Editing a nanobody against a DUF4102 protein

The target is a DUF4102 domain-containing protein from Pseudomonadota bacteria, and the sequence used here may be just one domain of it. The site spans strands, helices and loops, where hydrophobic side chains lie among many lysines.

Target sequence: MALTDTAIRKIKPTEKSFKITDSAGLYLLIKPNGSKLWYMKYRVDGKEKKLAFGPYPDVSLFKARQLRDAARARVREGADPAADKKIAQQKKRRKRSIPRGA

The binder is a nanobody (VHH) of 118 residues, starting from this sequence: EVQLVESGGGLVQPGGSLTLSCAASGFTFSSYHMAWYRQAPGKKRELVAAIFSSGDTIYMDSVKGRFTISRDNAKNSVYLQMNSLRAEDTAVYYCARLAQDEDGDHSWGQGTLVTVSS

A model of the two together, with the target as the first chain:
């Protein structure tokens, strides 16, 4: 395993965002405000895309790797996990019909 | 053009030492975080150590205390001193310039082979 919880906790933010790659497309984005966010980078039809898995430590290193493996399996089968997530979110908003912030 | 050229790999006995070098060009070296990754046969590429533009470092637990990452901004170079080498350290070692925005990619060298064998 490339990253460890100990290594992640030692990462300090800088003035610009930066990435540290774990493996197999999984990386951690470190923002200037100190947020550490899990993403998976992948390609669909020659286009590069990313899928968010949520913030460390709420999403643990172990969980992020599980989510990465599941998403990679879907990509190998021809799915687009980011597009599927967007469609699912749109369906939830239509069912509730509740404007945000109004 | 960003270029990262690794050197210093070779065959070494268990318990031995080796220094890897990475010569960087085509970007403002002192502004970027740098890392060493490695890939053993049949395994995924994994982080070994990172050194930030600040000079701060992080290490994988398996190499902490044995490996030291360093940088020389005057020479546009990053180094990996490897001590107490073990057979499981056998891998191709890659220098990386870490992506420093949400849409960017790491830049990678071509790698240098380290073989730890008697």
């Amino acid at each position: 395993m490339a990253l460890t919880d100990t290594a992640i906790r030692k990462i300090k933010p800088t003035e610009k965002s930066f990435k540290i790659t774990d493996s197999a497309g999984l990386y951690l984005l470190i923002k200037p405000n100190g947020s550490k966010l899990w993403y998976m980078k992948y390609r669909v039809d020659g286009k590069e895309k990313k899928l968010a898995f949520g913030p460390y430590p709420d999403v643990s290193l172990f969980k992020a790797r599980q989510l990465r493996d599941a998403a990679r399996a879907r990509v190998r089968e021809g799915a687009d996990p980011a597009a599927d997530k967007k469609i699912a979110q749109q369906k939830k908003r239509r069912k509730r019909s509740i404007p945000r912030g109004a | 053009e960003v270029q990262l050229v690794e050197s210093g790999g070779g065959l070494v006995q268990p318990g031995g030492s080796l220094t890897l070098s990475c010569a960087a060009s085509g970007f403002t070296f002192s502004s970027y975080h740098m890392a060493w990754y490695r890939q053993a046969p049949g395994k995924k590429r994994e982080l070994v150590a990172a050194i930030f533009s600040s000079g701060d470092t992080i290490y994988m637990d398996s190499v902490k205390g044995r490996f030291t990452i360093s940088r020389d901004n005057a020479k546009n170079s990053v180094y990996l001193q490897m001590n107490s080498l073990r057979a499981e350290d056998t891998a191709v070692y890659y220098c990386a310039r870490l992506a420093q925005d949400e849409d960017g990619d790491h830049s990678w060298g071509q790698g240098t082979l380290v073989t730890v064998s008697s």

Every structure and every effect on binding described here is a computational prediction, not a measurement. Numbering is sequential along each chain and follows no antibody scheme. Each mutant is made from the best design so far, called the template.

Problem: What does L98G do in the nanobody's third binding loop, CDR3?

Solution: It is predicted to weaken binding greatly. L98 only grazes target K19 and I20, yet with glycine there the nanobody cannot be placed reliably. Such light contact does not explain the loss, though leucine may support the loop's shape. The template stays.

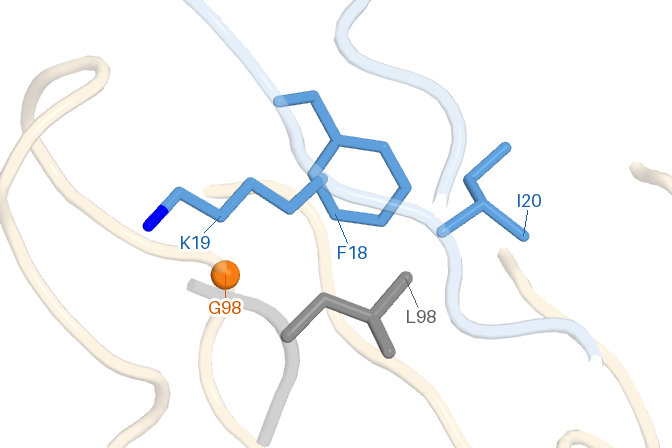
L98G is shown near target F18, K19 and I20, with the old side chain gray, the new one orange and target residues blue. Here and below, any dashes link polar atoms that lie close in one sampled model; the description keeps to bonds found in a majority of the models.

Problem: How does A99E/E102T fare in CDR3?

Solution: This mutant is expected to be a weaker binder and is dropped. In the template, A99 and E102 both make backbone hydrogen bonds with target K19, while E102 also touches target L29 and forms a salt bridge with K31. The new contacts are uncertain, and either edit could be responsible.

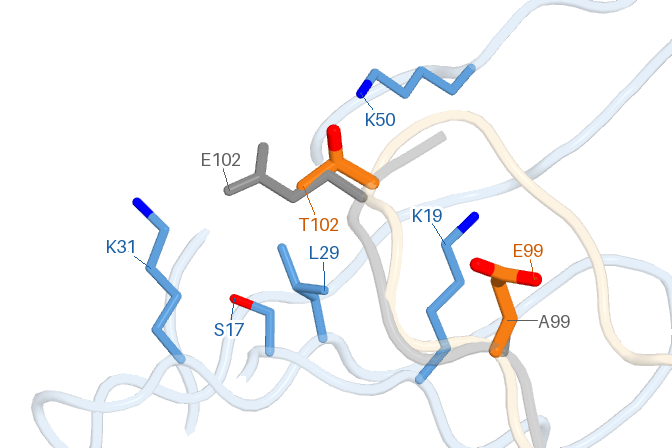
A99E/E102T is shown with target S17, K19, L29, K31 and K50.

Problem: What happens with F52Y/I58E in CDR2?

Solution: The pair is predicted to impair binding severely and is discarded. F52 rests against target I11, F18 and I20, and I58 against K10 and I11. The mutant has no dependable placement. Burying a hydroxyl or a charge on this largely hydrophobic patch may be costly.

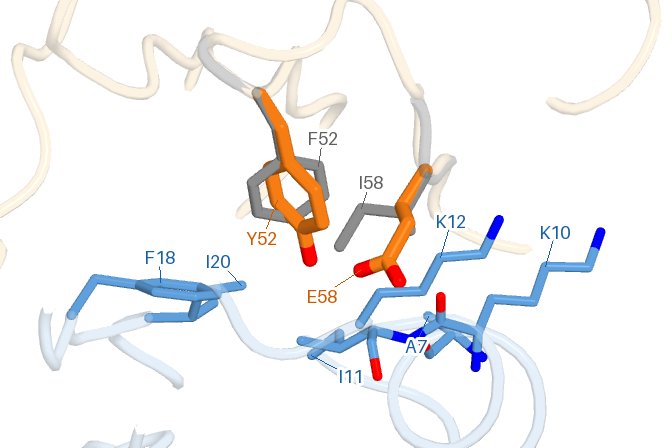
F52Y/I58E is laid onto the template's pose beside target K10, I11, F18 and I20.

Problem: What does D56F do in CDR2?

Solution: It is predicted to weaken binding, so aspartate stays. D56 forms a salt bridge with target K12. Where the phenylalanine would sit is unclear, but it cannot pair with a charge in that way, which plausibly explains the loss.

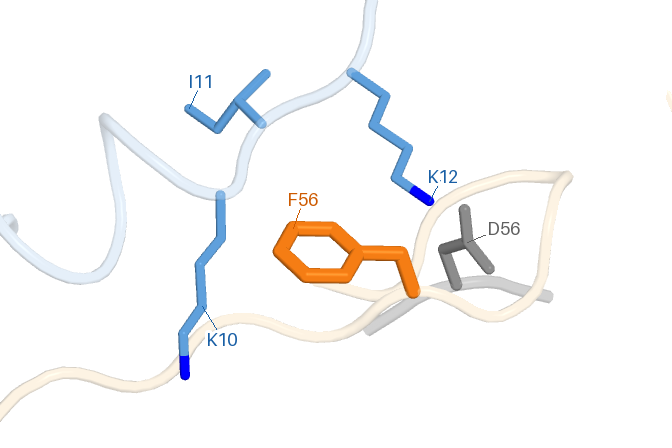
D56F is shown beside target K10, I11 and K12.

Problem: How does H33N/H106D, spanning CDR1 and CDR3, compare?

Solution: It is expected to be a much weaker binder and is set aside. H33 lies against target T14 and F18, while H106 touches K19 and hydrogen-bonds to T21. No reliable complex emerges with the smaller side chains. Either lost ring could matter.

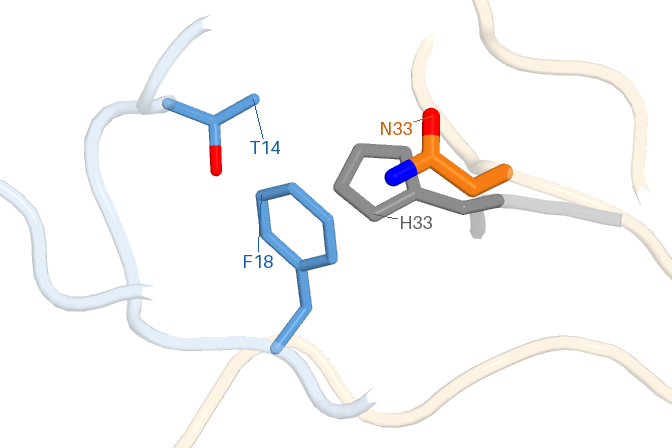
H33N is shown with target T14 and F18.

Problem: What follows from A99L/D101H in CDR3?

Solution: These edits are predicted to weaken binding sharply, and neither is kept. A99 pairs its backbone with that of target K19, whereas D101 only brushes S17 and K19. Leucine might crowd that pairing, but the mutant's geometry is uncertain and histidine may share the blame.

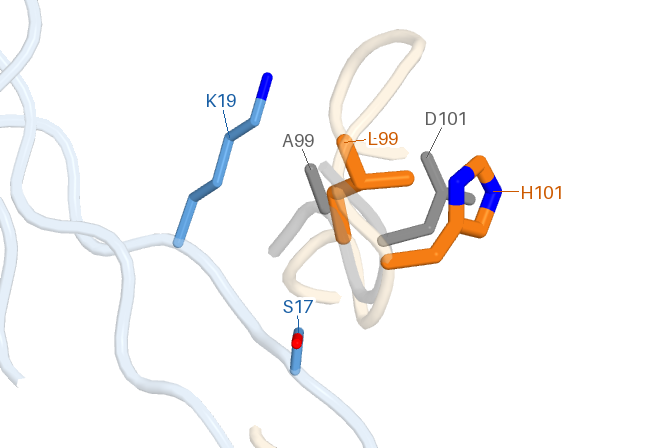
A99L/D101H is shown near target S17 and K19.

Problem: What about F52P/D103S, in CDR2 and CDR3?

Solution: The mutant is expected to be a far weaker binder, leaving the template unchanged. It gives up the ring that meets target I11, F18 and I20, along with the charge that pairs with target K50. Proline may also distort CDR2, though there is no trustworthy model of this complex.

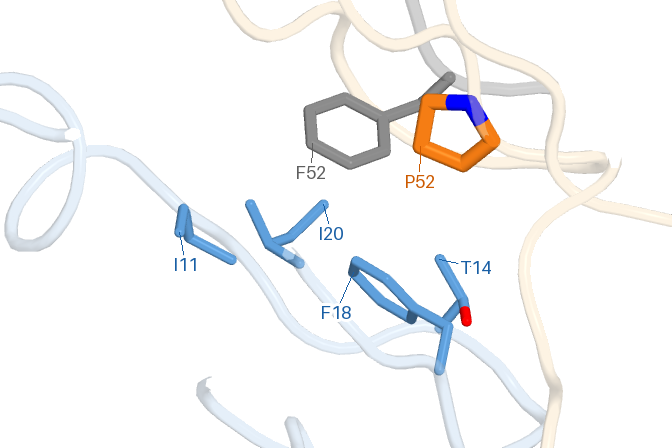
F52P is shown with target I11, T14, F18 and I20.

Problem: What does E102Q do in CDR3?

Solution: Predicted binding is about the same, and the template stays. Glutamine keeps the backbone hydrogen bond to target K19. It trades the contact with target L29 and the K31 salt bridge for a hydrogen bond to Y27 and packing against Y27, Y39 and K50. The exchange appears roughly even.

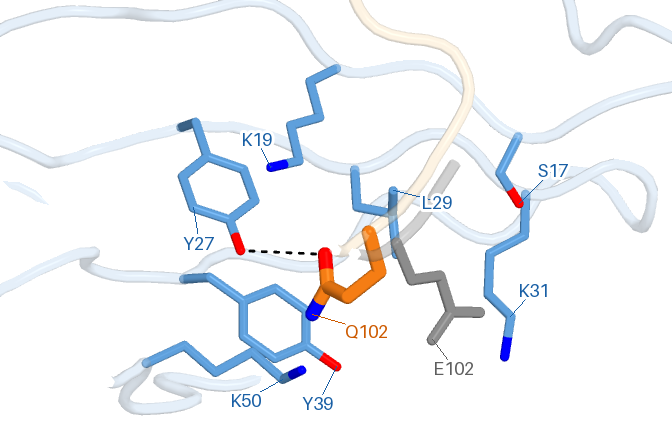
E102Q is shown among target K19, Y27, L29, K31, Y39 and K50.

Problem: How does G104A fare in the same loop?

Solution: It is predicted to leave binding essentially unchanged and is not adopted. Both glycine and alanine make a backbone hydrogen bond to target K19, so the added methyl seems to fit without finding a new partner.

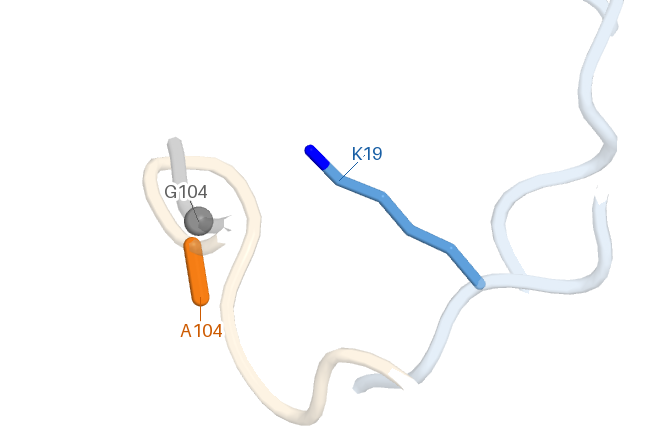
G104A is shown beside target K19.

Problem: What comes of I58L/D101Y, in CDR2 and CDR3?

Solution: Binding is expected to be similar, so the template holds. L58 keeps target I11 and swaps K10 for A7. Y101 hydrogen-bonds to target K16 and the S17 backbone, where aspartate made little contact. Binder M60 gains target A7 and binder E102 pairs with K50, but F52 loses target I11. Extra contacts need not add up to a gain.

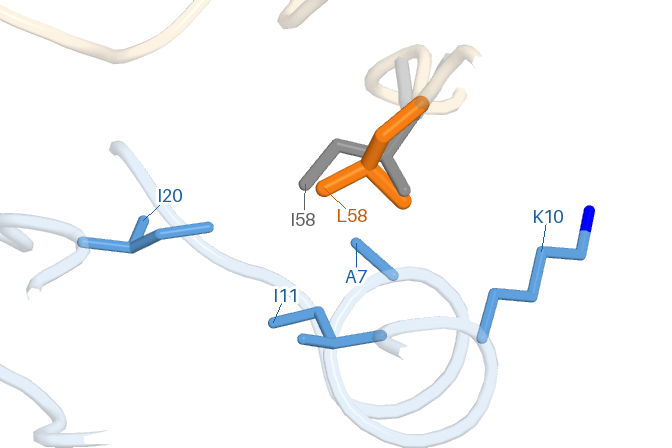
I58L is shown with target A7, K10, I11 and I20.

Problem: What does E102Y/G104Q do in CDR3?

Solution: It is predicted to impair binding and is dropped. Both original residues make backbone hydrogen bonds to target K19, and the mutant cannot be positioned with confidence. Added bulk is a likelier cause than lost charge alone, since E102Q is tolerated.

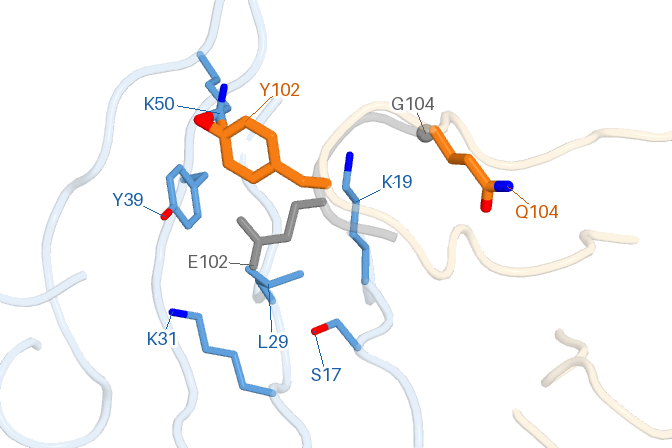
E102Y/G104Q is shown near target K19, L29, K31, Y39 and K50.

Problem: How does H33V/F52L, in CDR1 and CDR2, compare?

Solution: Predicted binding hardly moves, and the template remains. V33 keeps target F18 but loses T14, while L52 meets T14 and F18 and releases I11 and I20. Binder Q100 gains target K16 and binder E102 pairs with K50, perhaps offsetting the loss of the salt bridge from D56 to target K12.

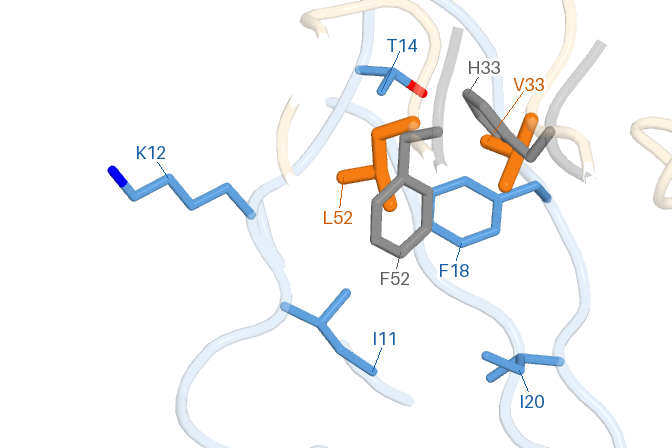
H33V/F52L is shown with target I11, K12, T14, F18 and I20.

Problem: What happens with H106W in CDR3?

Solution: It is predicted to weaken binding greatly, so histidine stays. H106 sits against target K19 and hydrogen-bonds to T21. Tryptophan yields no credible arrangement, possibly because its larger ring cannot fit while preserving that bond.

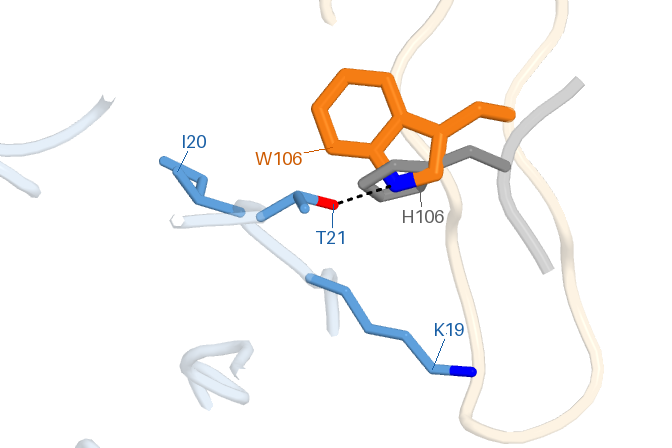
H106W is shown beside target K19, I20 and T21.

Problem: What does E102Q/G104A do in CDR3?

Solution: This mutant is expected to be a stronger binder and becomes the template. Q102 again exchanges target L29 and K31 for Y27, Y39 and K50, and both positions keep their backbone bonds to K19. Each edit alone is neutral, and the contacts do not explain the joint gain. Alanine may steady the loop in a shape that suits glutamine.

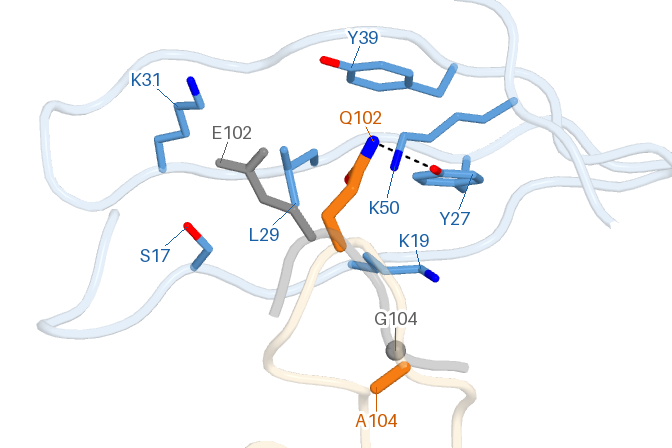
E102Q/G104A is shown among target K19, Y27, L29, K31, Y39 and K50.

Problem: How does F52L/D105K, in CDR2 and CDR3, fare?

Solution: It is predicted to weaken binding and is not kept. L52 retains only target F18, and binder D56 loses its bridge to K12. D105 pairs with target K41 while lying near the like-charged E48; lysine forfeits that pairing and scarcely reaches E48. The charge reversal is suspect, as F52L is tolerated alongside H33V, but it is not tested alone.

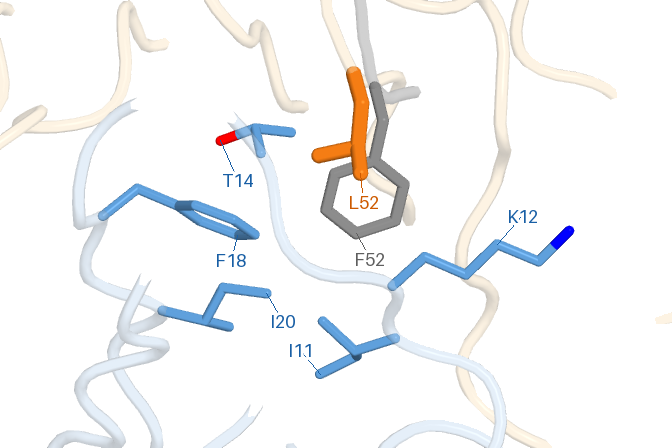
F52L is shown with target I11, K12, T14, F18 and I20.

Problem: What follows from Y59F/D103E, in CDR2 and CDR3?

Solution: The pair is predicted to improve binding and joins the template. Y59 skims target T4 and A7, and F59 only A7. Position 103 trades its salt bridge with target K50 for a backbone hydrogen bond to K19. Nearby, binder Q100 gains target F18, and D101 gains K16 and a backbone bond to S17. Meanwhile A99 loses its packing against target K19, and Q102 its hydrogen bonds to K19 and Y27. CDR3 seems to resettle, but neither edit can be credited alone.

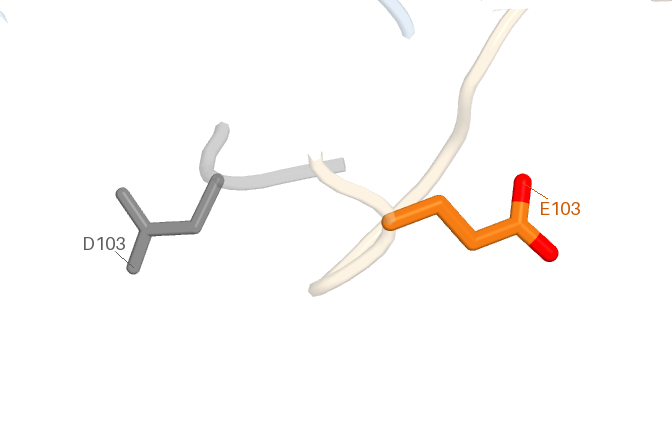
D103E is shown with the old binder laid onto the new pose.

Problem: What does A99S do in CDR3?

Solution: It is predicted to strengthen binding and is carried forward. Serine keeps the backbone pairing with target K19 and restores packing against it. Binder Q102 recovers its hydrogen bonds to target K19 and Y27, while Q100 and D101 give up their newly gained contacts. A small side chain may suit this close approach, consistent with the poorer mutants carrying glutamate or leucine here.

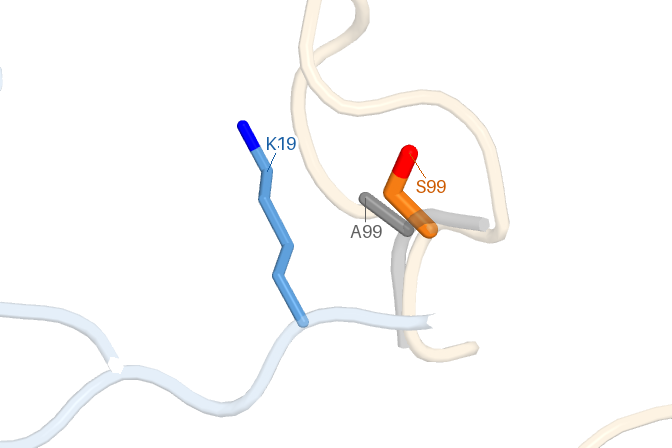
A99S is shown beside target K19.

Problem: How does L98N fare in CDR3?

Solution: It is expected to be a much weaker binder, and leucine stays. In this template L98 rests against target I20, while the mutant cannot be placed reliably. With both glycine and asparagine faring badly, the position seems to need hydrophobic bulk.

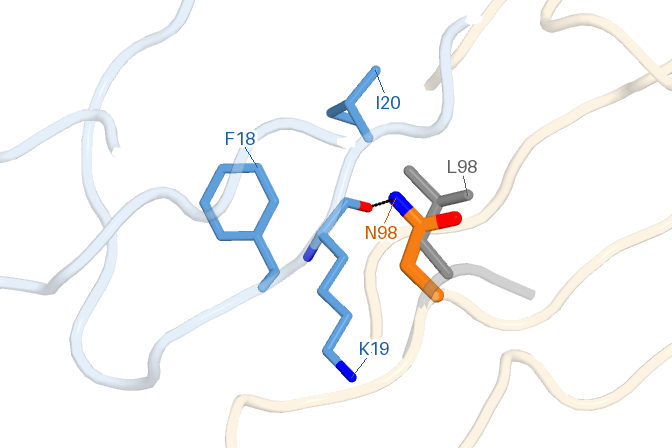
L98N is shown near target F18, K19 and I20.

The best design overall carries Y59F/A99S/E102Q/D103E/G104A. It is expected to be a much stronger binder than the start, although its modelled interface is only moderately confident.

Final sequence: EVQLVESGGGLVQPGGSLTLSCAASGFTFSSYHMAWYRQAPGKKRELVAAIFSSGDTIFMDSVKGRFTISRDNAKNSVYLQMNSLRAEDTAVYYCARLSQDQEADHSWGQGTLVTVSS

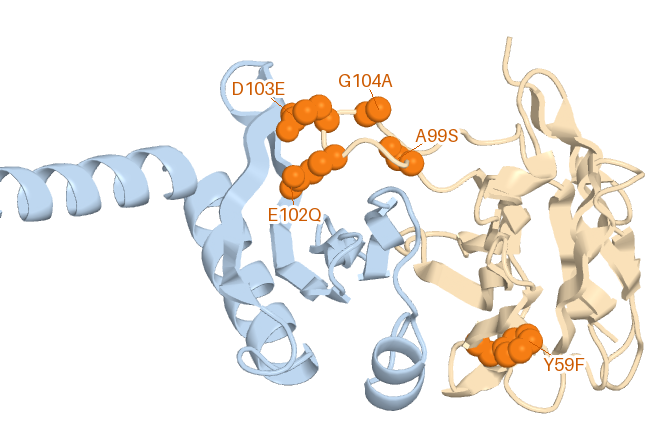
The final complex is shown with the target pale blue, the binder pale orange and side chains that differ from the start as orange spheres.

The predictions favor a CDR3 whose backbone hydrogen-bonds to target K19. That loop does best with hydrophobic L98 against target I20, a small serine at 99, and H106 bonding to target T21. Glutamine at 102, reaching target Y27 and Y39, is favored together with alanine at 104, and E103 is favored together with F59 in CDR2.

Around this core, the predictions favor side chains at binder positions 33 and 52 that cover target F18, with valine and leucine about as good as histidine and phenylalanine, plus an aliphatic residue at 58 against target I11. Acidic residues at binder positions 56, 103 and 105 face target K12, K50 and K41, respectively.

The clearest things to avoid are glycine or asparagine at 98, tryptophan at 106 and phenylalanine at 56. With less certainty, because the edits come in pairs, the predictions also disfavor large side chains at 99 and 104, polar edits or proline on the hydrophobic face of CDR2, and a positive charge at 105.